# A helical minibinder on the surface of a DUF6152 family protein

The surface covered by the binder on its target, a DUF6152 family protein from Microvirga, combined three kinds of chemistry: an exposed phenylalanine flanked by arginines, a loop carrying asparagine, proline and histidine, and a largely hydrophobic stretch near the N-terminus. The binder was a 94-residue design of three helices. Every structure and every effect on binding described here was predicted by computation, and none was measured.

Target sequence: MKYPLFGLFFSGALLTGGIAVAHHGWGSYDAARPISITSNVQRTSWENPHVTVVVSHQNKSWDAVLAPPFRMSARGLNPDLIKPGTPVQLEGYPSTRTDTEMRAERIIVGGKTYELR

Starting binder sequence: LVREMKMVLREMFEAFKRGEDEEAKRLMRTFRRLARRLIRILRRLRRRLRRMKRAGADPRAVERLRRFIRKLEDTLEFMQQGFEMVKKAIRRRQ

In silico complex, binder last:
Amino acid sequence: MKYPLFGLFFSGALLTGGIAVAHHGWGSYDAARPISITSNVQRTSWENPHVTVVVSHQNKSWDAVLAPPFRMSARGLNPDLIKPGTPVQLEGYPSTRTDTEMRAERIIVGGKTYELR
Amino acid sequence: LVREMKMVLREMFEAFKRGEDEEAKRLMRTFRRLARRLIRILRRLRRRLRRMKRAGADPRAVERLRRFIRKLEDTLEFMQQGFEMVKKAIRRRQ
């Protein structure tokens, strides 16, 4: 099987005008400005295309984009490990398009570090 | 499998563009079935990778399998993103 990286998502750009660039992988996050958030999970969404959590940071609610469910599971994570109330540390990068959004490349929870990338 | 999934996703997008939402939804169900198959394949490949590591297999062979798994995972992630975009667009039209 081949891995034609751009054909599919460039066709998808016609659906939402420019969305493929803005929401395409890690390129939508500012790697020059790493962010670390230590908080308790307020809400979890275990859905495709990415698992997300909501956390409080600097008196604001942040959306943290994690890995897809299949990768979360492969790394040993499940909904119970990141349920609301769970203390977590998220390390990643802030969105270049949406304030109070970040994407995590790792999550520290239950004393264990999980690589999400 | 991946070629088939890409084709289904493309057909979903085309059906959506034509306003054929029921056909697009049928193709969505097909895509979900194919995605579950790919996930099962990935689980088997990861088990094989673990077995090779435990057995002390040639590090180059271990790395080749690790990279192949990573390519499949990245491809699945891209296809799921495209799937969710079409799903969202259909919902907004309704």

Helix 3 of the binder ran from the target's F70 and R71 to the loop containing N48, P49 and H50. Helix 2 met the target at F70 and A74, and helix 1 at L15. Each candidate carried substitutions in the binder and was compared with the parent sequence, the best design up to that point.

## Helices 1 and 3 and the target's histidines

Once K88→R was in the sequence, predicted affinity was essentially unchanged. Neither side chain at this helix 3 position held a steady contact with the target, and both carried a positive charge. The starting design remained the parent sequence.

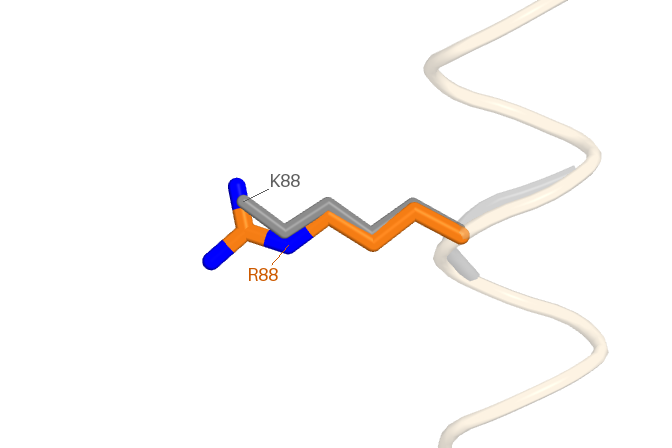
K88→R, with the old side chain in gray, the new in orange and no target residue (blue in the close-ups) near enough to be drawn. Here and below, any dashes link polar atoms that lie close in one sampled model; some don't hold up in repeat predictions, and the text doesn't count them.

Once F13→I was introduced in helix 1, the modelled interaction persisted much as before. The phenylalanine had grazed target S11, and the isoleucine brushed L14, L15 and I19. One marginal contact had given way to others, and the substitution was not retained.

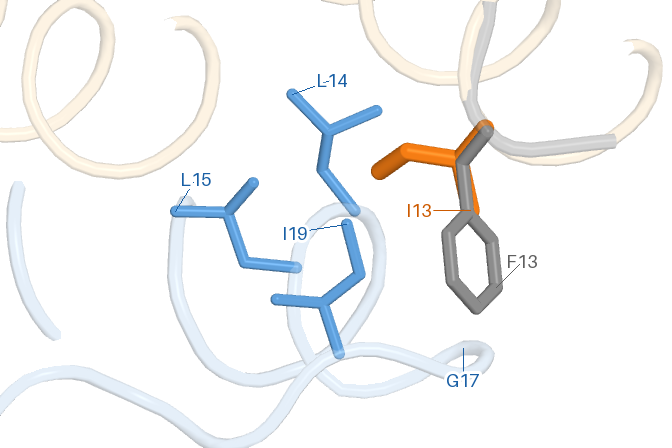
F13→I beside target L14, L15, G17 and I19.

The Q81→N variant, in helix 3, had lower predicted affinity than the parent sequence. Glutamine had packed against target P49 and H50, whereas asparagine only skimmed them. It offered the same amide on a chain one methylene shorter, which suggested that reach mattered here. The candidate was discarded.

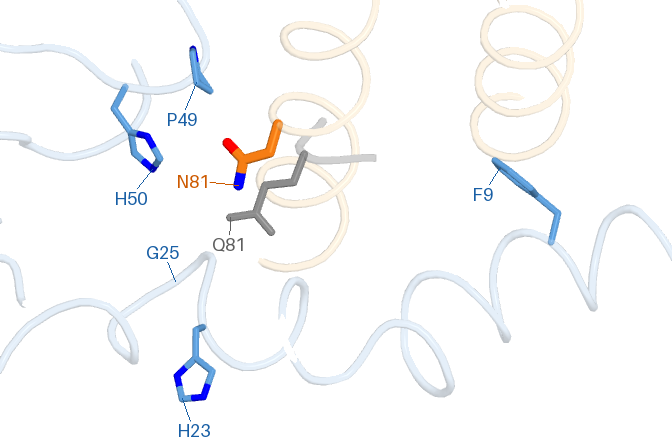
Q81→N with target F9, H23, P49 and H50.

What F13→I and K17→R did together was leave predicted binding about where it was. The faint contact between binder position 13 and target S11 disappeared, and position 17, also in helix 1, engaged the target with neither side chain. The pair was not kept.

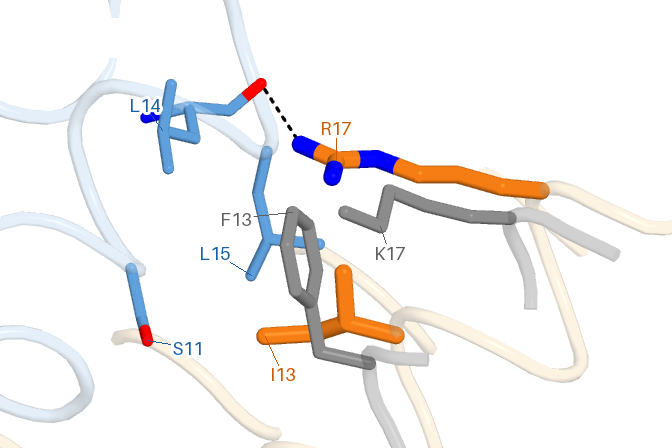
F13→I and K17→R near target S11, L14 and L15.

Once Q81→E was in the sequence, predicted affinity was higher. Glutamate preserved the packing on target P49 and H50 and added packing on H24. It had the length that asparagine lacked, and its carboxylate plausibly suited a site bordered by histidines, which can donate hydrogen bonds. This candidate became the parent sequence.

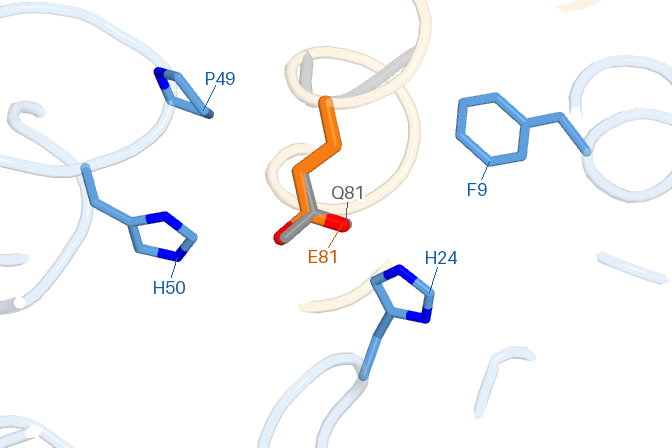
Q81→E with target F9, H24, P49 and H50.

Once E77→A was introduced in helix 3, the modelled interaction weakened. The glutamate had formed salt bridges with target R71 and R103, hydrogen-bonded to H50, and packed on H23, P68 and F70. Alanine kept only the contact with F70. Binder E81 exchanged its packing on H50 for a hydrogen bond, but this apparently could not make up for the lost network, and E77 was retained.

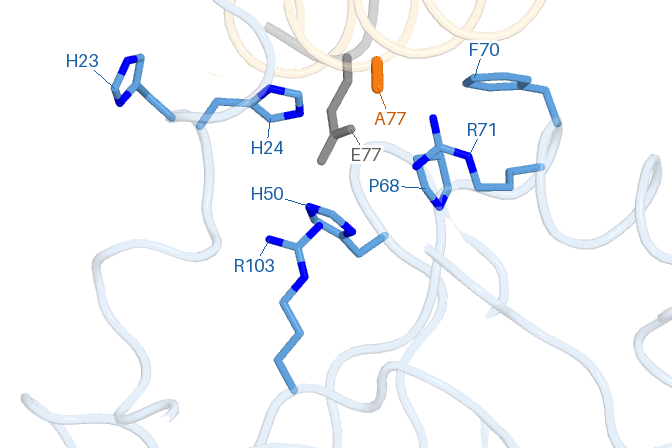
E77→A among target H50, P68, F70, R71 and R103.

## Around the target's N48, P49 and F70

The Q80→I variant, also in helix 3, had greater predicted affinity than the parent sequence. Glutamine had made only glancing contact with target N48, P49, P68 and F70; isoleucine packed against N48, P49 and F70. A branched hydrocarbon probably matched the proline and phenyl rings better than a polar amide did. Binder E81 also gained a hydrogen bond to H50. The new parent sequence carried both I80 and E81.

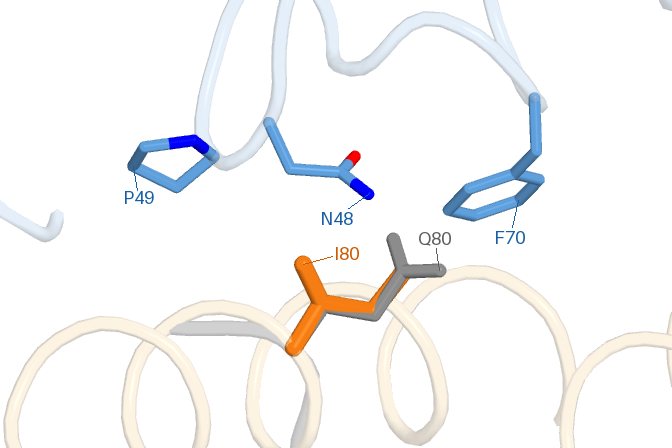
Q80→I with target N48, P49 and F70.

What M79→I did was reduce predicted binding sharply. Neither residue at this helix 3 position made steady contact with the target, so the contacts did not explain the loss. A β-branched side chain may have disturbed the helix or its packing within the binder. Methionine was kept.

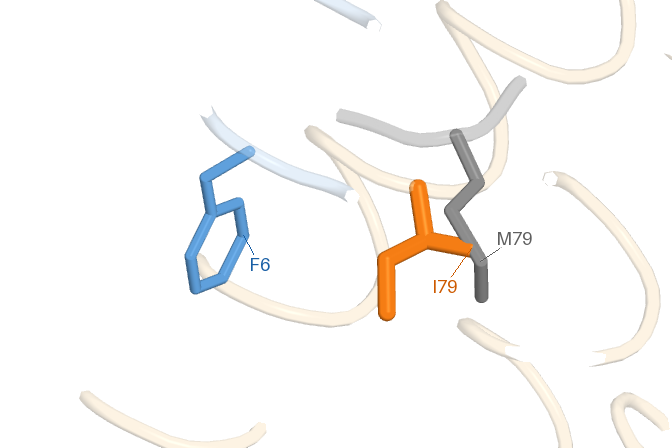
M79→I near target F6.

Once K17→R alone was in the sequence, computed affinity stayed about the same. This helix 1 position again lacked a lasting partner on the target with either basic residue, and the parent sequence stood.

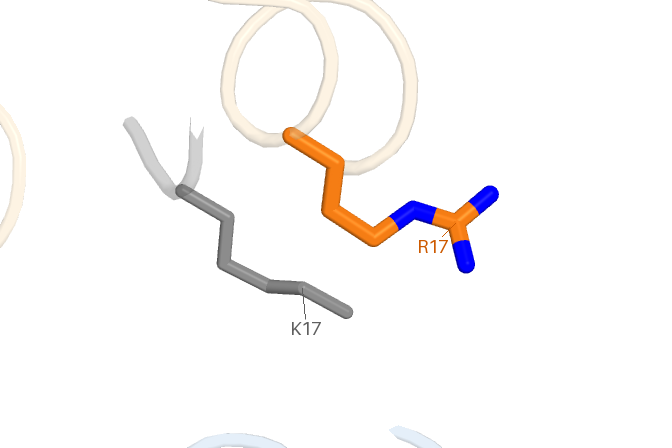
K17→R, with no target residue near enough to be drawn.

Once E14→A and I80→V were introduced together, the modelled interaction weakened. Binder position 14, in helix 1, had no steady target contact before or after. Valine at 80 still packed on target N48 and P49 but, one carbon smaller, no longer did so on F70. That loss was a plausible cause, although neither substitution was tested alone. Both were dropped.

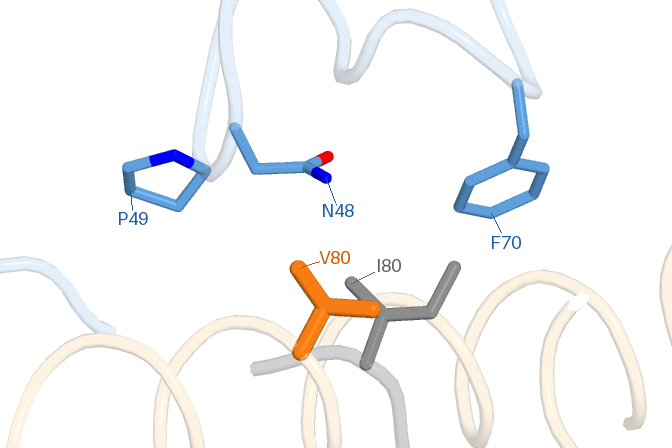
I80→V with target N48, P49 and F70.

## The target's arginines and N-terminal stretch

The E73→R variant, in helix 3, fell far below the parent sequence in predicted affinity. The glutamate had packed on target F70 and formed a salt bridge with R75. With arginine, the complex could not be modelled reliably, so no new contacts could be assigned. Placing a positive charge near target R71 and R75 had probably turned attraction into repulsion, and the candidate was rejected.

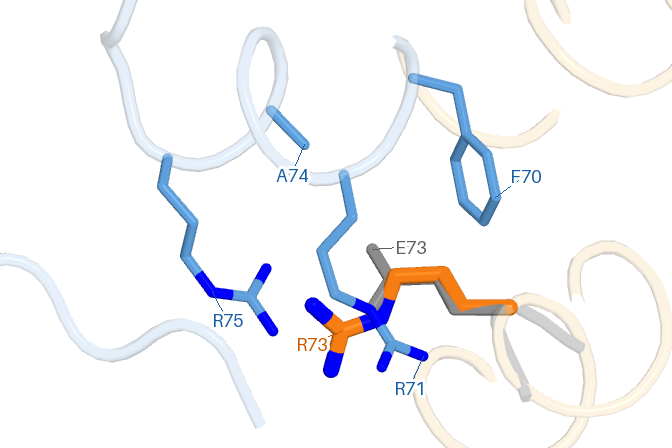
E73→R, laid onto the earlier pose, with target F70, R71, A74 and R75.

What F13→I and R70→L did in combination was boost predicted binding. In helix 1, the phenylalanine had only grazed target T16, whereas isoleucine packed on L14. In helix 3, binder R70 had held no steady contact in the parent sequence, and leucine lightly touched target R71, R75 and R117.

Binder R70 had lain close to target R71 and R75 in the starting design, so removing its charge may have eased repulsion. F13→I had been neutral earlier, but in a different background, and R70→L was never tested alone, so the gain could not be apportioned. Both substitutions entered the parent sequence.

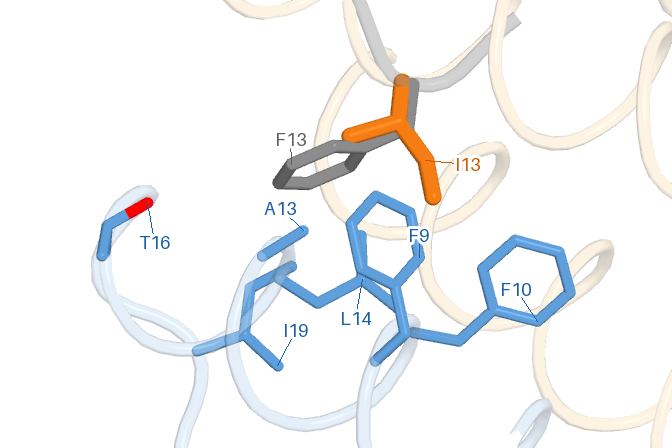
F13→I with target F10, L14, T16 and I19.

Once L9→V was in the sequence, predicted affinity was about the same. Leucine at this helix 1 position had brushed target F10, and valine packed against it. The closer hydrophobic contact brought no evident benefit, and leucine stayed.

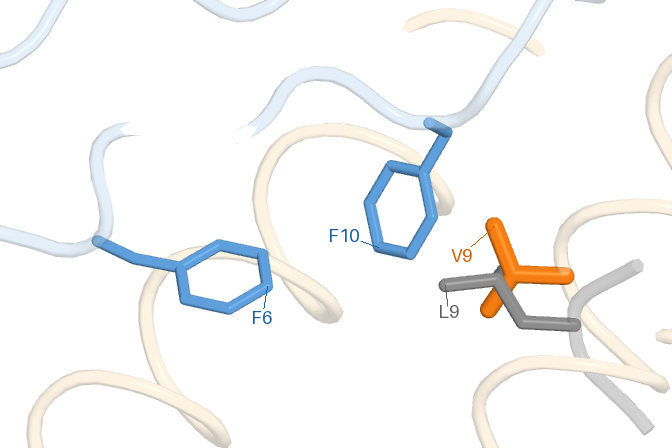
L9→V beside target F6 and F10.

Once K17→R and E77→D were introduced together, the modelled interaction weakened. Aspartate kept the salt bridge with target R71 and the packing on P68 and F70, but lost the bridge to R103 and the hydrogen bond to H50. Where lysine had grazed target T16, arginine packed on A13 and hydrogen-bonded to its backbone. Binder E81 also gained a hydrogen bond to the backbone of target H24, and binder M85 packed on I19.

Since K17→R had been neutral in earlier backgrounds, the likelier cause was that aspartate, despite its charge, was too short to serve all the partners of E77. Neither substitution was carried forward.

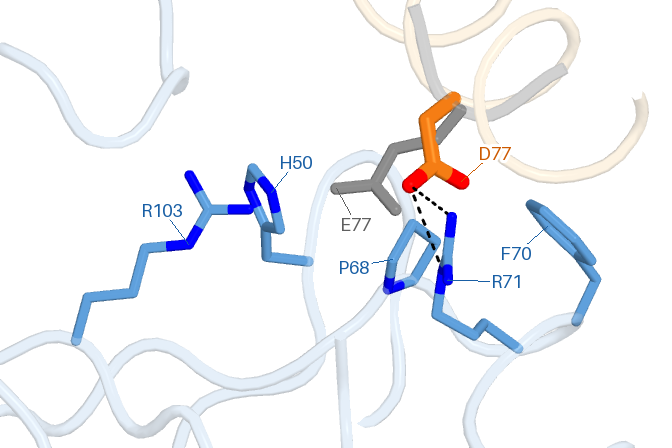
E77→D with target H50, P68, F70, R71 and R103.

## Helix 2 and the target-facing side of helix 3

The R46→F variant, in helix 2, roughly matched the parent sequence in predicted affinity. Both side chains packed on target A74, whose methyl group could presumably rest against either an arginine's aliphatic stem or a ring. Binder L42 gained packing on target F70, and binder E73 on R71, without a clear advantage. Arginine was retained.

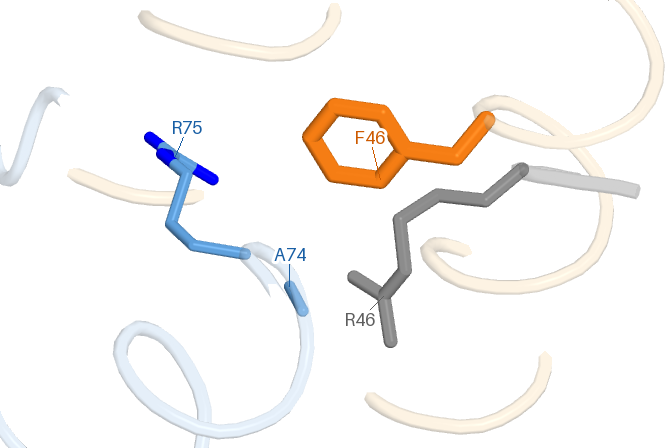
R46→F beside target A74 and R75.

What E77→K did was reduce predicted binding severely. The glutamate had bridged target R71 and R103, hydrogen-bonded to H50 and packed on P68 and F70; the lysine candidate yielded no dependable model of the complex. A cation would be expected to repel both arginines, consistent with a larger penalty than alanine had incurred. The parent sequence was unchanged.

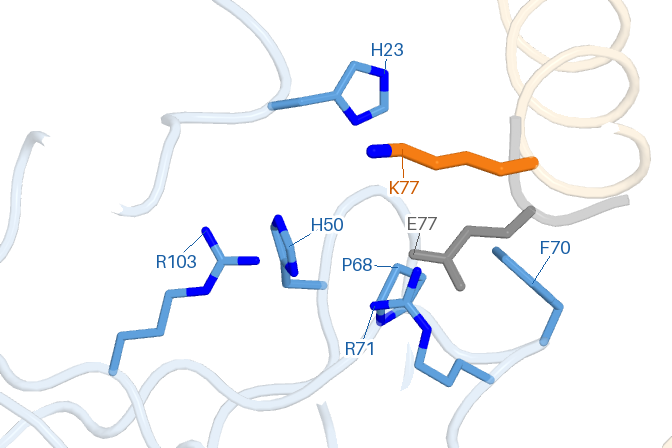
E77→K with target H50, P68, F70, R71 and R103.

Once R92→H was in the sequence, computed affinity hardly changed. Neither residue, near the end of helix 3, held a steady target contact. Binder F78 lost its packing on target F10 at no apparent cost, and the substitution was not adopted.

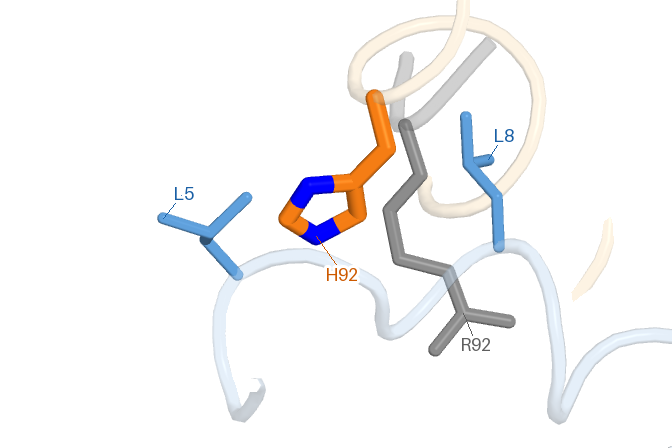
R92→H near target L5 and L8.

Once F78→G was introduced in helix 3, the modelled interaction persisted largely unaltered. The phenylalanine had packed on target G7 and F10, whereas glycine merely grazed A22. Tolerance of the loss of a whole aromatic side chain suggested that this packing contributed little, or that the shifted pose compensated for it. F78 remained in the parent sequence.

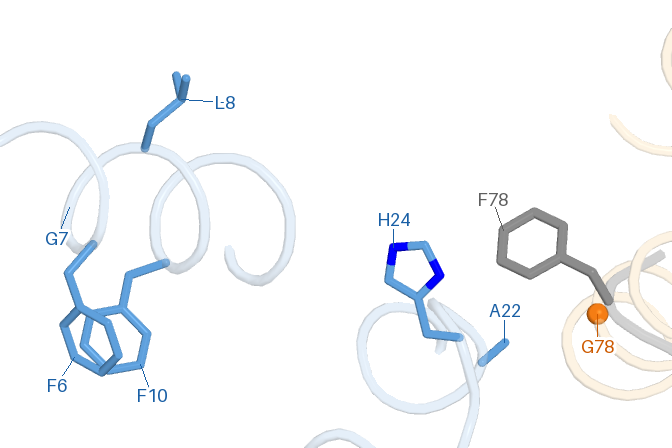
F78→G with target F6, G7, F10 and A22.

The variant carrying I39→T and D74→N had lower predicted affinity than the parent sequence. In helix 2, isoleucine had packed on target F70, and the smaller, more polar threonine lost that contact. In helix 3, the aspartate's salt bridge with target R71 became a hydrogen bond from neutral asparagine. Either change could have been responsible, and neither was kept.

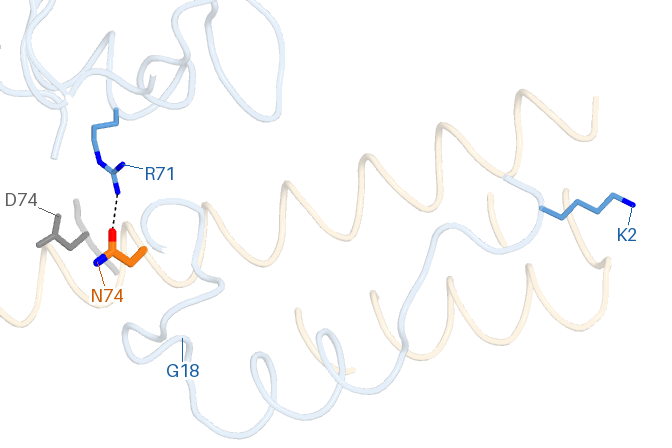
D74→N with target K2, G18 and R71.

## What the target wanted from a binder

The best design overall carried F13→I, R70→L, Q80→I and Q81→E. Its predicted binding was far better than that of the starting design, and its interface was modelled with confidence.

Final binder sequence: LVREMKMVLREMIEAFKRGEDEEAKRLMRTFRRLARRLIRILRRLRRRLRRMKRAGADPRAVERLRRFILKLEDTLEFMIEGFEMVKKAIRRRQ

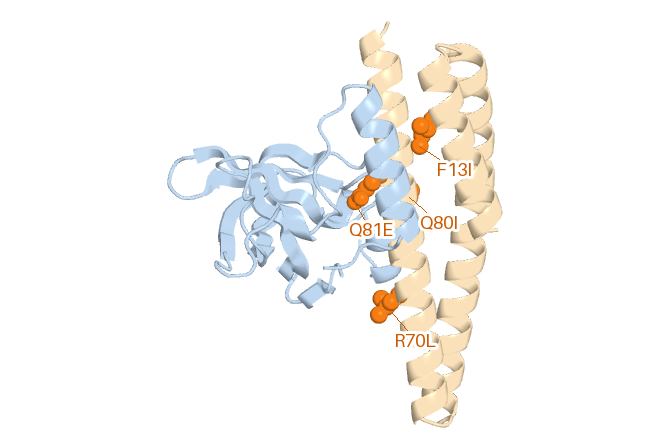
The final complex, with the target in pale blue, the binder in pale orange and the side chains that differ from the start as orange spheres.

The predictions favored an acidic face on binder helix 3. E77 was central, with both the charge and the length to engage target R71, R103 and H50. E73 paired with target R71 and R75, and D74 with R71, although the value of D74 was not isolated. At binder position 81, glutamate suited the target's histidine loop better than either amide.

They also favored hydrophobic cover for target F70, supplied by binder I39, L76 and I80. Isoleucine at 80 linked that ring to target N48 and P49, where binder E84 also packed. Binder I13 and L70 were favored as a pair. Positions 9, 17, 46, 78, 88 and 92 of the binder tolerated the substitutions tried, but the pose shifted in every reliably modelled candidate, so small contact changes deserved caution.

Above all, the predictions argued against positive charge at binder positions 73 and 77, and against replacing M79 with isoleucine despite its lack of steady target contacts. They also disfavored shorter side chains at 77 and 81 and, less certainly, at 39 and 80.